Q: A histidine, whose ring can both donate and accept hydrogen bonds, sits on a strand of our target, a cyclase from Chloroflexota. The target reads: MDMYVIARLKSSYENWEDFFNSDPLSRSNFCDAEKTKTGKIGERSAFIALFDVDERKLSEHLSNNIFEEAYEPYVEAHEIYGLNPTFRLN

The starting binder, a nanobody, reads: QVQLQESGGGLVQAGGSLRLTCALSERFFSLYGLGWFRQPPGKEREFVASLNPAGTRTHYTDSVKGRFTISRDNAENTLYLQMNSLKTEDTAVYYCAAVNFRGSRRAESYQYWGQGTQVTVSS

Computed backbone of the complex, before any changes:
Amino acid sequence: MDMYVIARLKSSYENWEDFFNSDPLSRSNFCDAEKTKTGKIGERSAFIALFDVDERKLSEHLSNNIFEEAYEPYVEAHEIYGLNPTFRLN
Amino acid sequence: QVQLQESGGGLVQAGGSLRLTCALSERFFSLYGLGWFRQPPGKEREFVASLNPAGTRTHYTDSVKGRFTISRDNAENTLYLQMNSLKTEDTAVYYCAAVNFRGSRRAESYQYWGQGTQVTVSS
């Protein structure tokens, strides 16, 4: 499945982008990392498109303290948007 | 939009048990941190319990430790609160809440909230 995420950032987009591109979570473990797209939507906001996401593997990955600790300096909050019934109804 | 609906509240005698259920109508349930909060009569909302997305880390406020158990069923998109050995001070409206990617003890971290279910514990 494909998933879209908006990240509300604690610092500049460029600082977050460097962190994200270092691939601290090894995104290929839960998605098609080569298809991933990012974009700046504001000084403190990033857009992320993830493709061919395995939700189970992502959820297991999120259980690891390493994930929370890695993004904590850069991201205040994530908002998940996907091709699911909630977005179709809106 | 993520919607949460609590159920299972009611009137129970002290020492009794209740199980609260929170249904999340959202596809990405397994990516949400989940929590229970409560608002006692005339008081502010307070933290009760939380779970990370995978359900492997839990936190409880001290007053409910050993009596309440938070759990989740990712296949059924459902959050539970098992409340045992209930006391009159547990009387409150109980709310479930959700946030993407992490667990939290802080109400302000949660993006989505249910409408609440009343729990009344009589002596």

How does it sit on the target?

A: It has no reliable pose. Every structure and binding effect here comes from calculation, not experiment. Each round makes swaps in the template, the best binder so far, numbered sequentially along the chain.

Q: Do serine 30 to phenylalanine and phenylalanine 101 to isoleucine make a poorer binder?

A: Yes, a poorer one is predicted. These swaps in the binding loops CDR1 and CDR3 leave the pose uncertain, so the starting template stays.

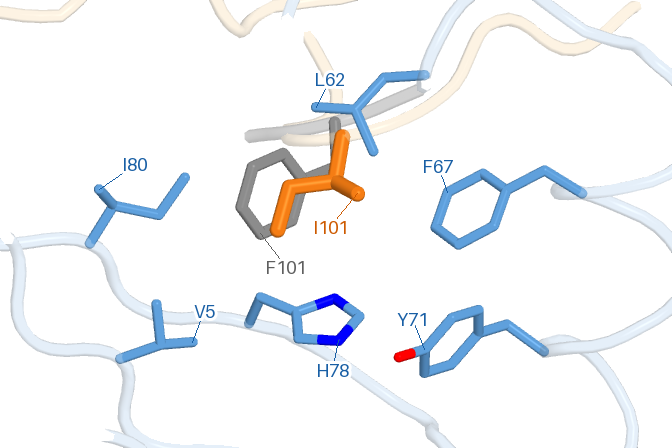
Phenylalanine 101 to isoleucine near target Leu62 and Ile80, with old side chains gray, new ones orange and target residues blue. Here and below, any dashes link polar atoms that lie close in one sampled model; a bond that most other predictions lack is treated as absent in the text.

Q: True or false: phenylalanine 28 to leucine, leucine 31 to glutamine and phenylalanine 101 to isoleucine would outperform the template.

A: False, they are expected to underperform. Two aromatic rings go, but without a dependable pose, contacts cannot explain the loss.

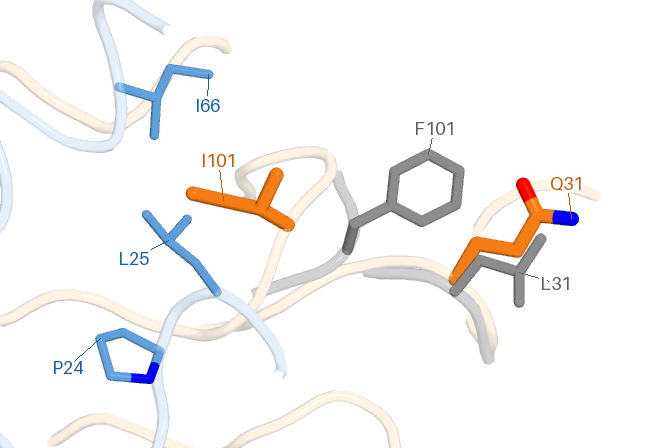
Phenylalanine 101 to isoleucine and leucine 31 to glutamine, the old binder overlaid on the new pose, near target Pro24, Leu25 and Ile66.

Q: Do serine 30 to tryptophan, leucine 31 to isoleucine and arginine 57 to lysine weaken or strengthen the grip?

A: They weaken the modelled grip. More bulk in CDR1 and a different positive side chain in CDR2 bring no settled pose.

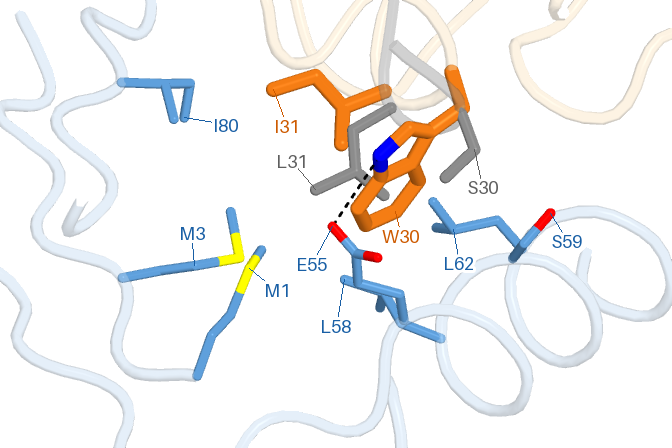
Leucine 31 to isoleucine and serine 30 to tryptophan near target Met3, Glu55 and Leu58.

Q: After proline 53 to phenylalanine, arginine 57 to isoleucine and phenylalanine 101 to tyrosine, does the binder attach better?

A: No, less well by prediction. CDR2 becomes greasier and CDR3 gains a hydroxyl, yet placement remains uncertain.

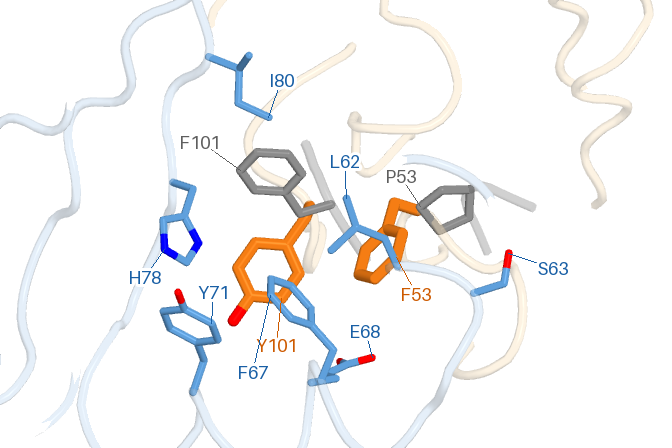
Phenylalanine 101 to tyrosine and proline 53 to phenylalanine near target Leu62, Ser63 and Tyr71.

Q: Is the variant with leucine 31 to phenylalanine and phenylalanine 101 to threonine a poorer binder?

A: No, it is a better predicted binder and becomes the template. A credible pose appears, with Phe31 against target Met1, Met3, Glu55, Leu58, Ser59, Leu62 and Ile80. A broad ring plausibly suits this largely hydrophobic patch between helix and strands. Thr101 only grazes target Leu62, Phe67 and Glu68. Neither swap can take sole credit.

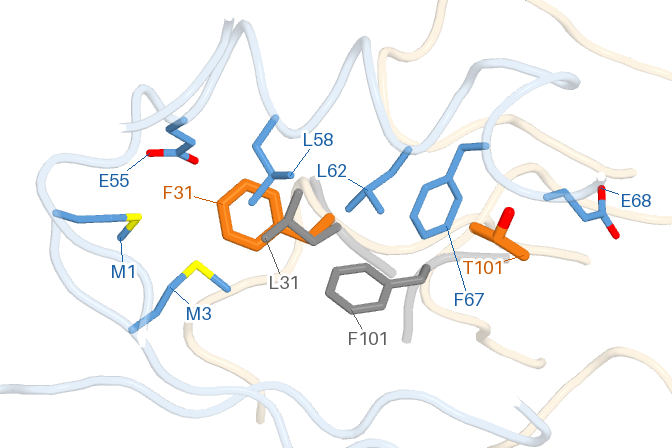
Leucine 31 to phenylalanine and phenylalanine 101 to threonine near target Met3, Leu58 and Leu62.

Q: True or false: asparagine 100 to tyrosine with glycine 103 to glutamate would outperform the template.

A: False, the computed binding is worse and the pose becomes uncertain. In the template, Asn100 rests on target His78 and Ile80 and hydrogen-bonds to the His78 backbone. Gly103 has no lasting contact, though replacing it could restrict CDR3.

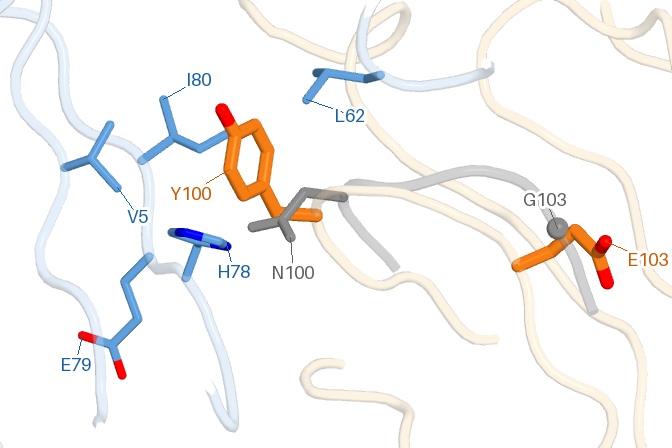
Asparagine 100 to tyrosine and glycine 103 to glutamate near target His78, Glu79 and Ile80.

Q: Do arginine 27 to glutamine, tyrosine 32 to asparagine and arginine 102 to methionine weaken or strengthen the grip?

A: They weaken it greatly in the prediction, leaving no trustworthy pose. The template's Arg27 hydrogen-bonds to target Asn84, and Tyr32 brushes target Ile80. Arg102 bonds to target Asn65 and forms a salt bridge with Glu68. Uncharged methionine cannot replace that bridge, which may be part of the cost.

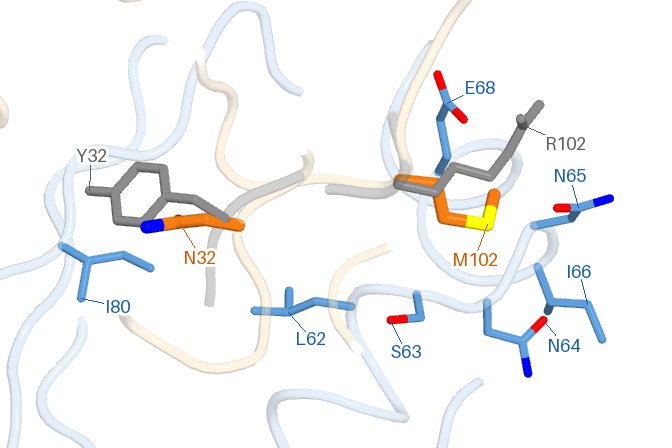
Arginine 102 to methionine and tyrosine 32 to asparagine, overlaid on the earlier pose, near target Asn65, Glu68 and Ile80.

Q: After valine 99 to isoleucine and asparagine 100 to tyrosine, does the binder attach better?

A: No, it is expected to attach less well, without a clear pose. Val99 has no steady contact to lose, while Asn100's hold on the target strand is again given up.

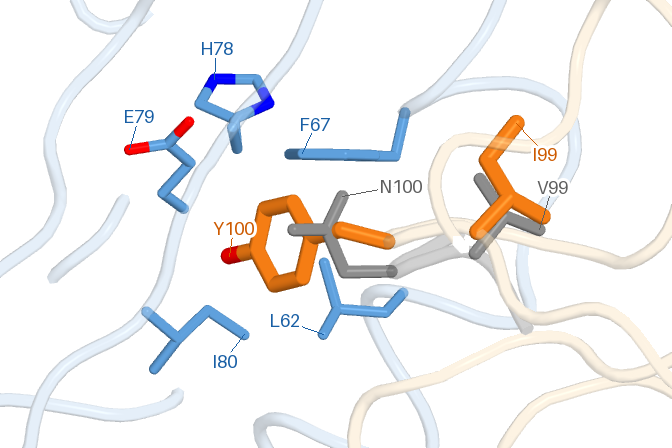
Asparagine 100 to tyrosine and valine 99 to isoleucine near target His78 and Ile80.

Q: Do valine 99 to isoleucine, asparagine 100 to tyrosine and serine 109 to glutamate make a poorer binder?

A: Yes, poorer as modelled. Ser109 in CDR3 has no regular target partner, and a negative charge there does not restore the pose.

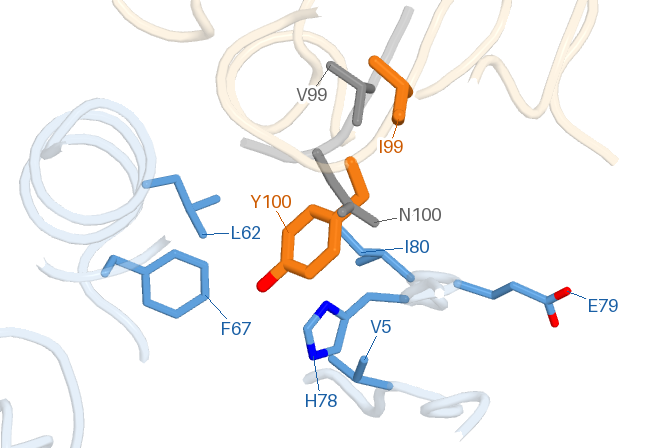
Asparagine 100 to tyrosine and valine 99 to isoleucine near target Leu62, His78 and Glu79.

Q: True or false: proline 53 to alanine with threonine 101 to leucine would outperform the template.

A: False, the prediction is far worse, with no firm pose. The template's Pro53 lies against Leu62 and Ser63 of the target helix, its backbone bonding to Ser59. Alanine may loosen CDR2, while leucine replaces the lightly touching Thr101 with something larger and nonpolar.

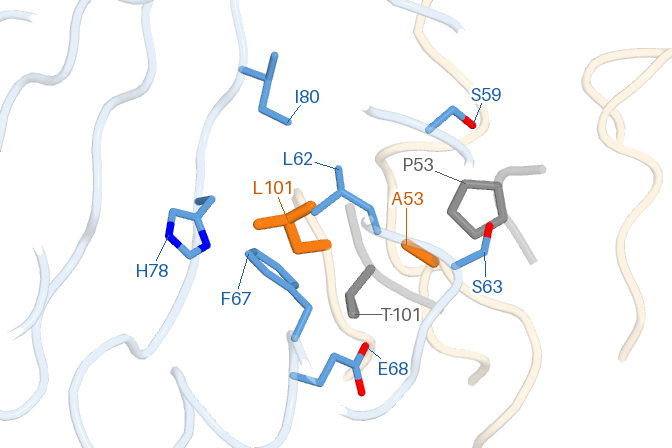
Threonine 101 to leucine and proline 53 to alanine near target Ser59, Leu62 and Ser63.

Q: Do proline 53 to alanine and asparagine 100 to glutamine weaken or strengthen the grip?

A: They sharply weaken the predicted grip, and the pose is lost. Pro53's ring leaves the helix again, and glutamine's extra carbon may misplace the amide beside target His78.

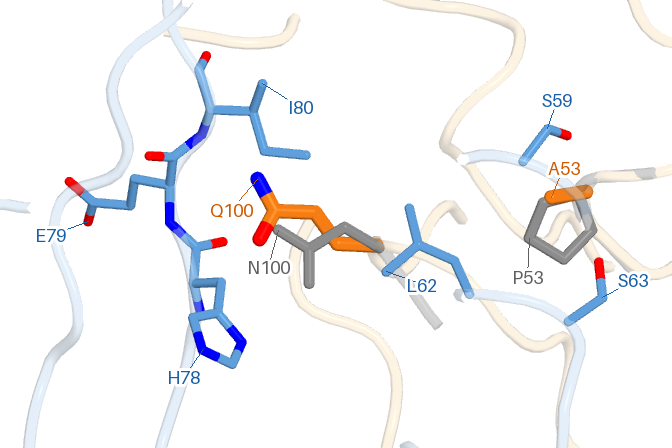
Asparagine 100 to glutamine and proline 53 to alanine, overlaid on the earlier pose, near target Leu62 and His78.

Q: After proline 53 to tyrosine and threonine 101 to tryptophan, does the binder attach better?

A: No, far less well in the calculation, with no reliable placement. Both original residues touch target Leu62, so two large rings may crowd that helix.

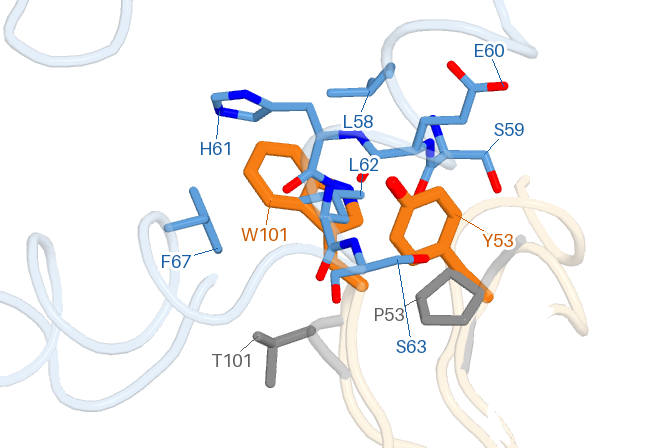
Proline 53 to tyrosine and threonine 101 to tryptophan, overlaid on the earlier pose, near target Ser59, Leu62 and Ser63.

Q: Is the variant with tyrosine 32 to leucine, valine 99 to isoleucine and asparagine 100 to tyrosine a poorer binder?

A: No, it is predicted to be far better and becomes the template. Tyr100 lies along target His78, Glu79 and Ile80, bonding to the backbone of Ile80 where Asn100 bonded to that of His78. The binder's Phe28, Ser30 and Thr101 gain packing on target Met3, Glu55 and Leu62 respectively. Pro53 loosens against the helix, and Arg102 loses its backbone bond to target Leu62.

Q: What separates this from round eight?

A: Only Leu32, which, like Ile99, makes no steady contact. Tyr32 brushed target Ile80, so shrinking it may make room for Tyr100 there. The same pair of swaps can thus hurt or help depending on a nearby side chain.

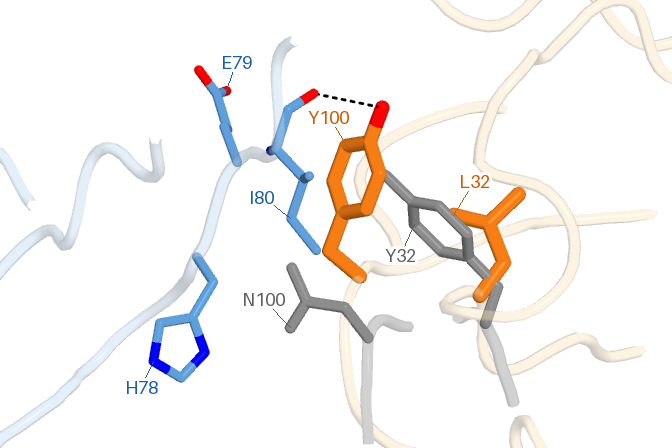
Asparagine 100 to tyrosine and tyrosine 32 to leucine near target His78, Glu79 and Ile80.

Q: True or false: phenylalanine 31 to leucine with threonine 101 to phenylalanine would outperform the template.

A: False, it falls far short in predicted binding. Leu31 keeps only target Leu58 and Ser59 from the broad patch under Phe31. Phe101 rests on target Leu62, His78 and Ile80 but cannot make Thr101's hydrogen bonds to target Tyr71 and His78. Tyr100 also loses its bond to the strand. New CDR2 packing on target Ser63 and Asn65 apparently cannot compensate.

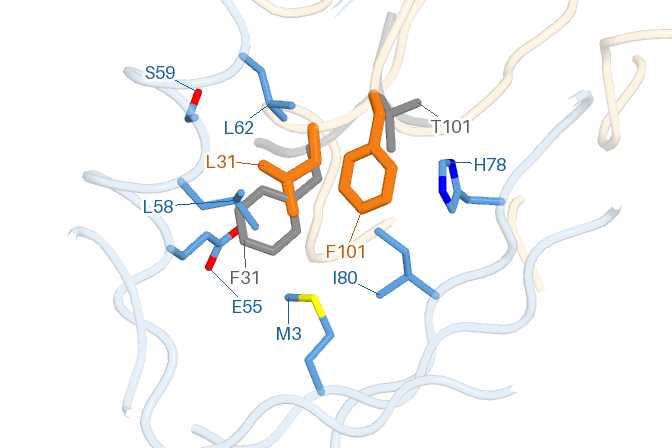
Phenylalanine 31 to leucine and threonine 101 to phenylalanine near target Leu58, Leu62 and His78.

Q: Do phenylalanine 28 to tryptophan and arginine 102 to lysine weaken or strengthen the grip?

A: They weaken the computed grip greatly, leaving the pose in doubt. The template's Phe28 covers target Met1, Met3, Ile80, Tyr81 and Gly82, where tryptophan may not fit. Arg102 lies against target Glu68 and bonds to the Glu76 backbone. Lysine keeps the charge but lacks arginine's flat, multiply bonding tip.

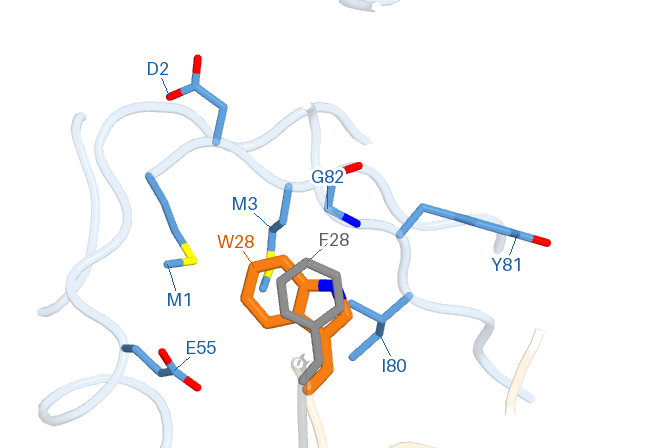
Phenylalanine 28 to tryptophan near target Met1, Met3 and Ile80.

Q: After phenylalanine 31 to tryptophan and threonine 56 to alanine, does the binder attach better?

A: No, less well in the model. Trp31 gains a hydrogen bond to target Ser59 but loses Met1 and Ile80. Ala56 skims target Asn65 where Thr56 skimmed Ser63. The pose shifts, giving Arg27 a salt bridge to target Glu55 but pulling Phe28 off target Met3, Ile80 and Tyr81. That lost packing probably outweighs the polar gains.

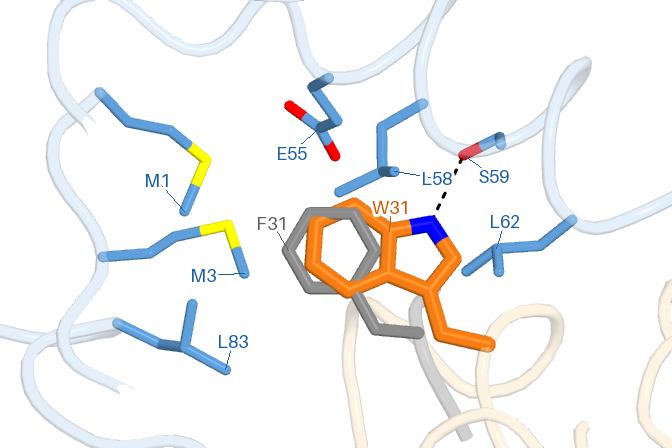
Phenylalanine 31 to tryptophan near target Met3, Ser59 and Leu62.

Q: Do proline 53 to phenylalanine and tyrosine 100 to valine make a poorer binder?

A: Yes, much poorer by prediction, with no convincing pose. Valine lacks Tyr100's reach along the target strand and its hydroxyl. Pro53 now only grazes the helix, but may still shape CDR2.

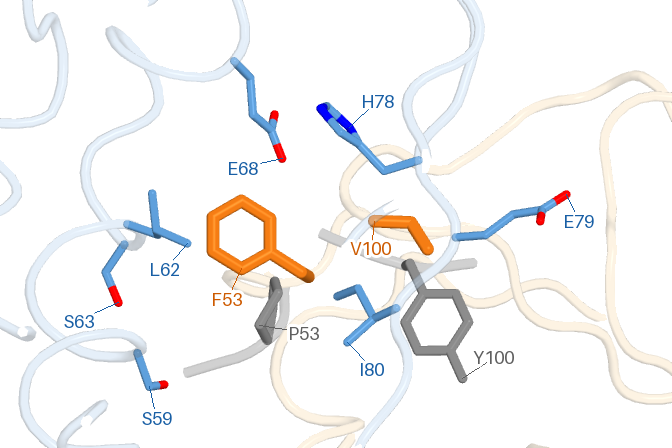
Tyrosine 100 to valine and proline 53 to phenylalanine near target Ser63, His78 and Ile80.

Q: True or false: phenylalanine 28 to glycine, phenylalanine 31 to tyrosine and threonine 56 to glutamine would outperform the template.

A: False, they are expected to do far worse, and the pose is lost. Glycine removes one packing ring, and tyrosine adds a hydroxyl to the other in largely greasy surroundings. Either could hurt, and the swap at the lightly touching Thr56 cannot be cleared.

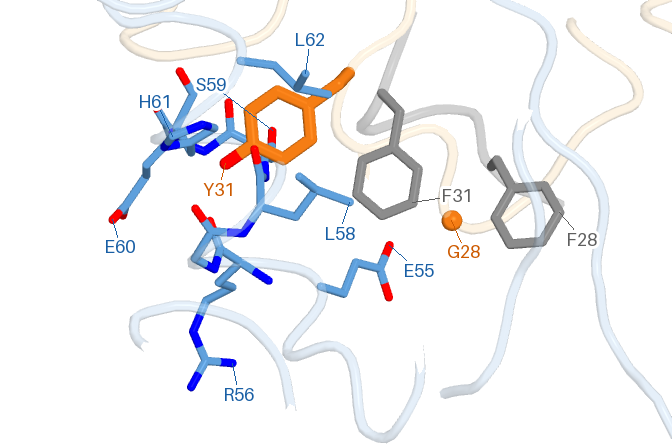
Phenylalanine 31 to tyrosine and phenylalanine 28 to glycine, overlaid on the earlier pose, near target Glu55, Leu58 and Leu62.

Q: Do threonine 58 to alanine and serine 109 to glutamate weaken or strengthen the grip?

A: They strengthen the predicted grip, and both are kept. Neither position, in CDR2 and CDR3 respectively, steadily touches the target before or after, so contacts do not explain the gain.

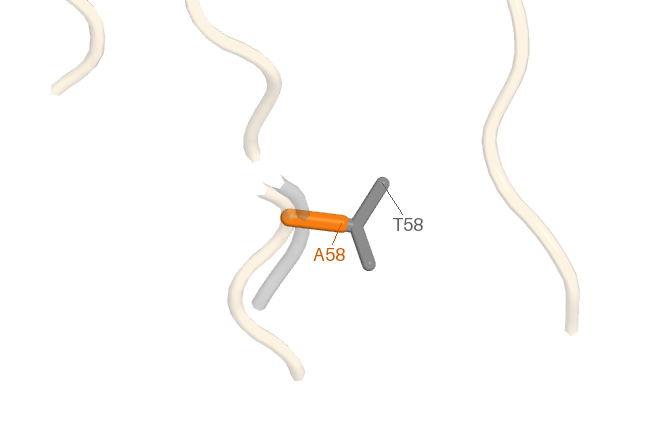
Threonine 58 to alanine, with no target residue close enough to draw.

Q: Which design is best overall?

A: That last one, predicted to bind far better than the start, with moderate confidence in its interface. It carries Phe31, Leu32, Ala58, Ile99, Tyr100, Thr101 and Glu109, and reads: QVQLQESGGGLVQAGGSLRLTCALSERFFSFLGLGWFRQPPGKEREFVASLNPAGTRAHYTDSVKGRFTISRDNAENTLYLQMNSLKTEDTAVYYCAAIYTRGSRRAEEYQYWGQGTQVTVSS

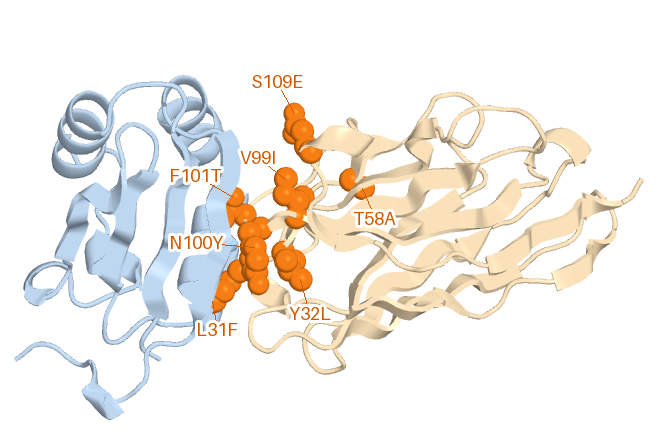
The final complex, target pale blue and binder pale orange, with side chains that differ from the start as orange spheres.

Q: What does this target want from a binder?

A: The predictions favor phenylalanines at binder positions 28 and 31, covering the hydrophobic surface around target Met1, Met3, Leu58, Leu62 and Ile80. They favor tyrosine at 100 along the His78 to Ile80 strand, provided leucine replaces tyrosine at 32. Position 101 suits a small hydroxyl side chain bonding to target Tyr71 and His78, and 102 an arginine pairing with target Glu68. Around this core, the binder's Ser30, Ala54, Arg57 and Gln111 add hydrogen bonds.

They disfavor variants that resize the two phenylalanines, replace Pro53 or Arg102, or put a bulky hydrophobic residue at 101, though those swaps always come with others, so individual blame is uncertain.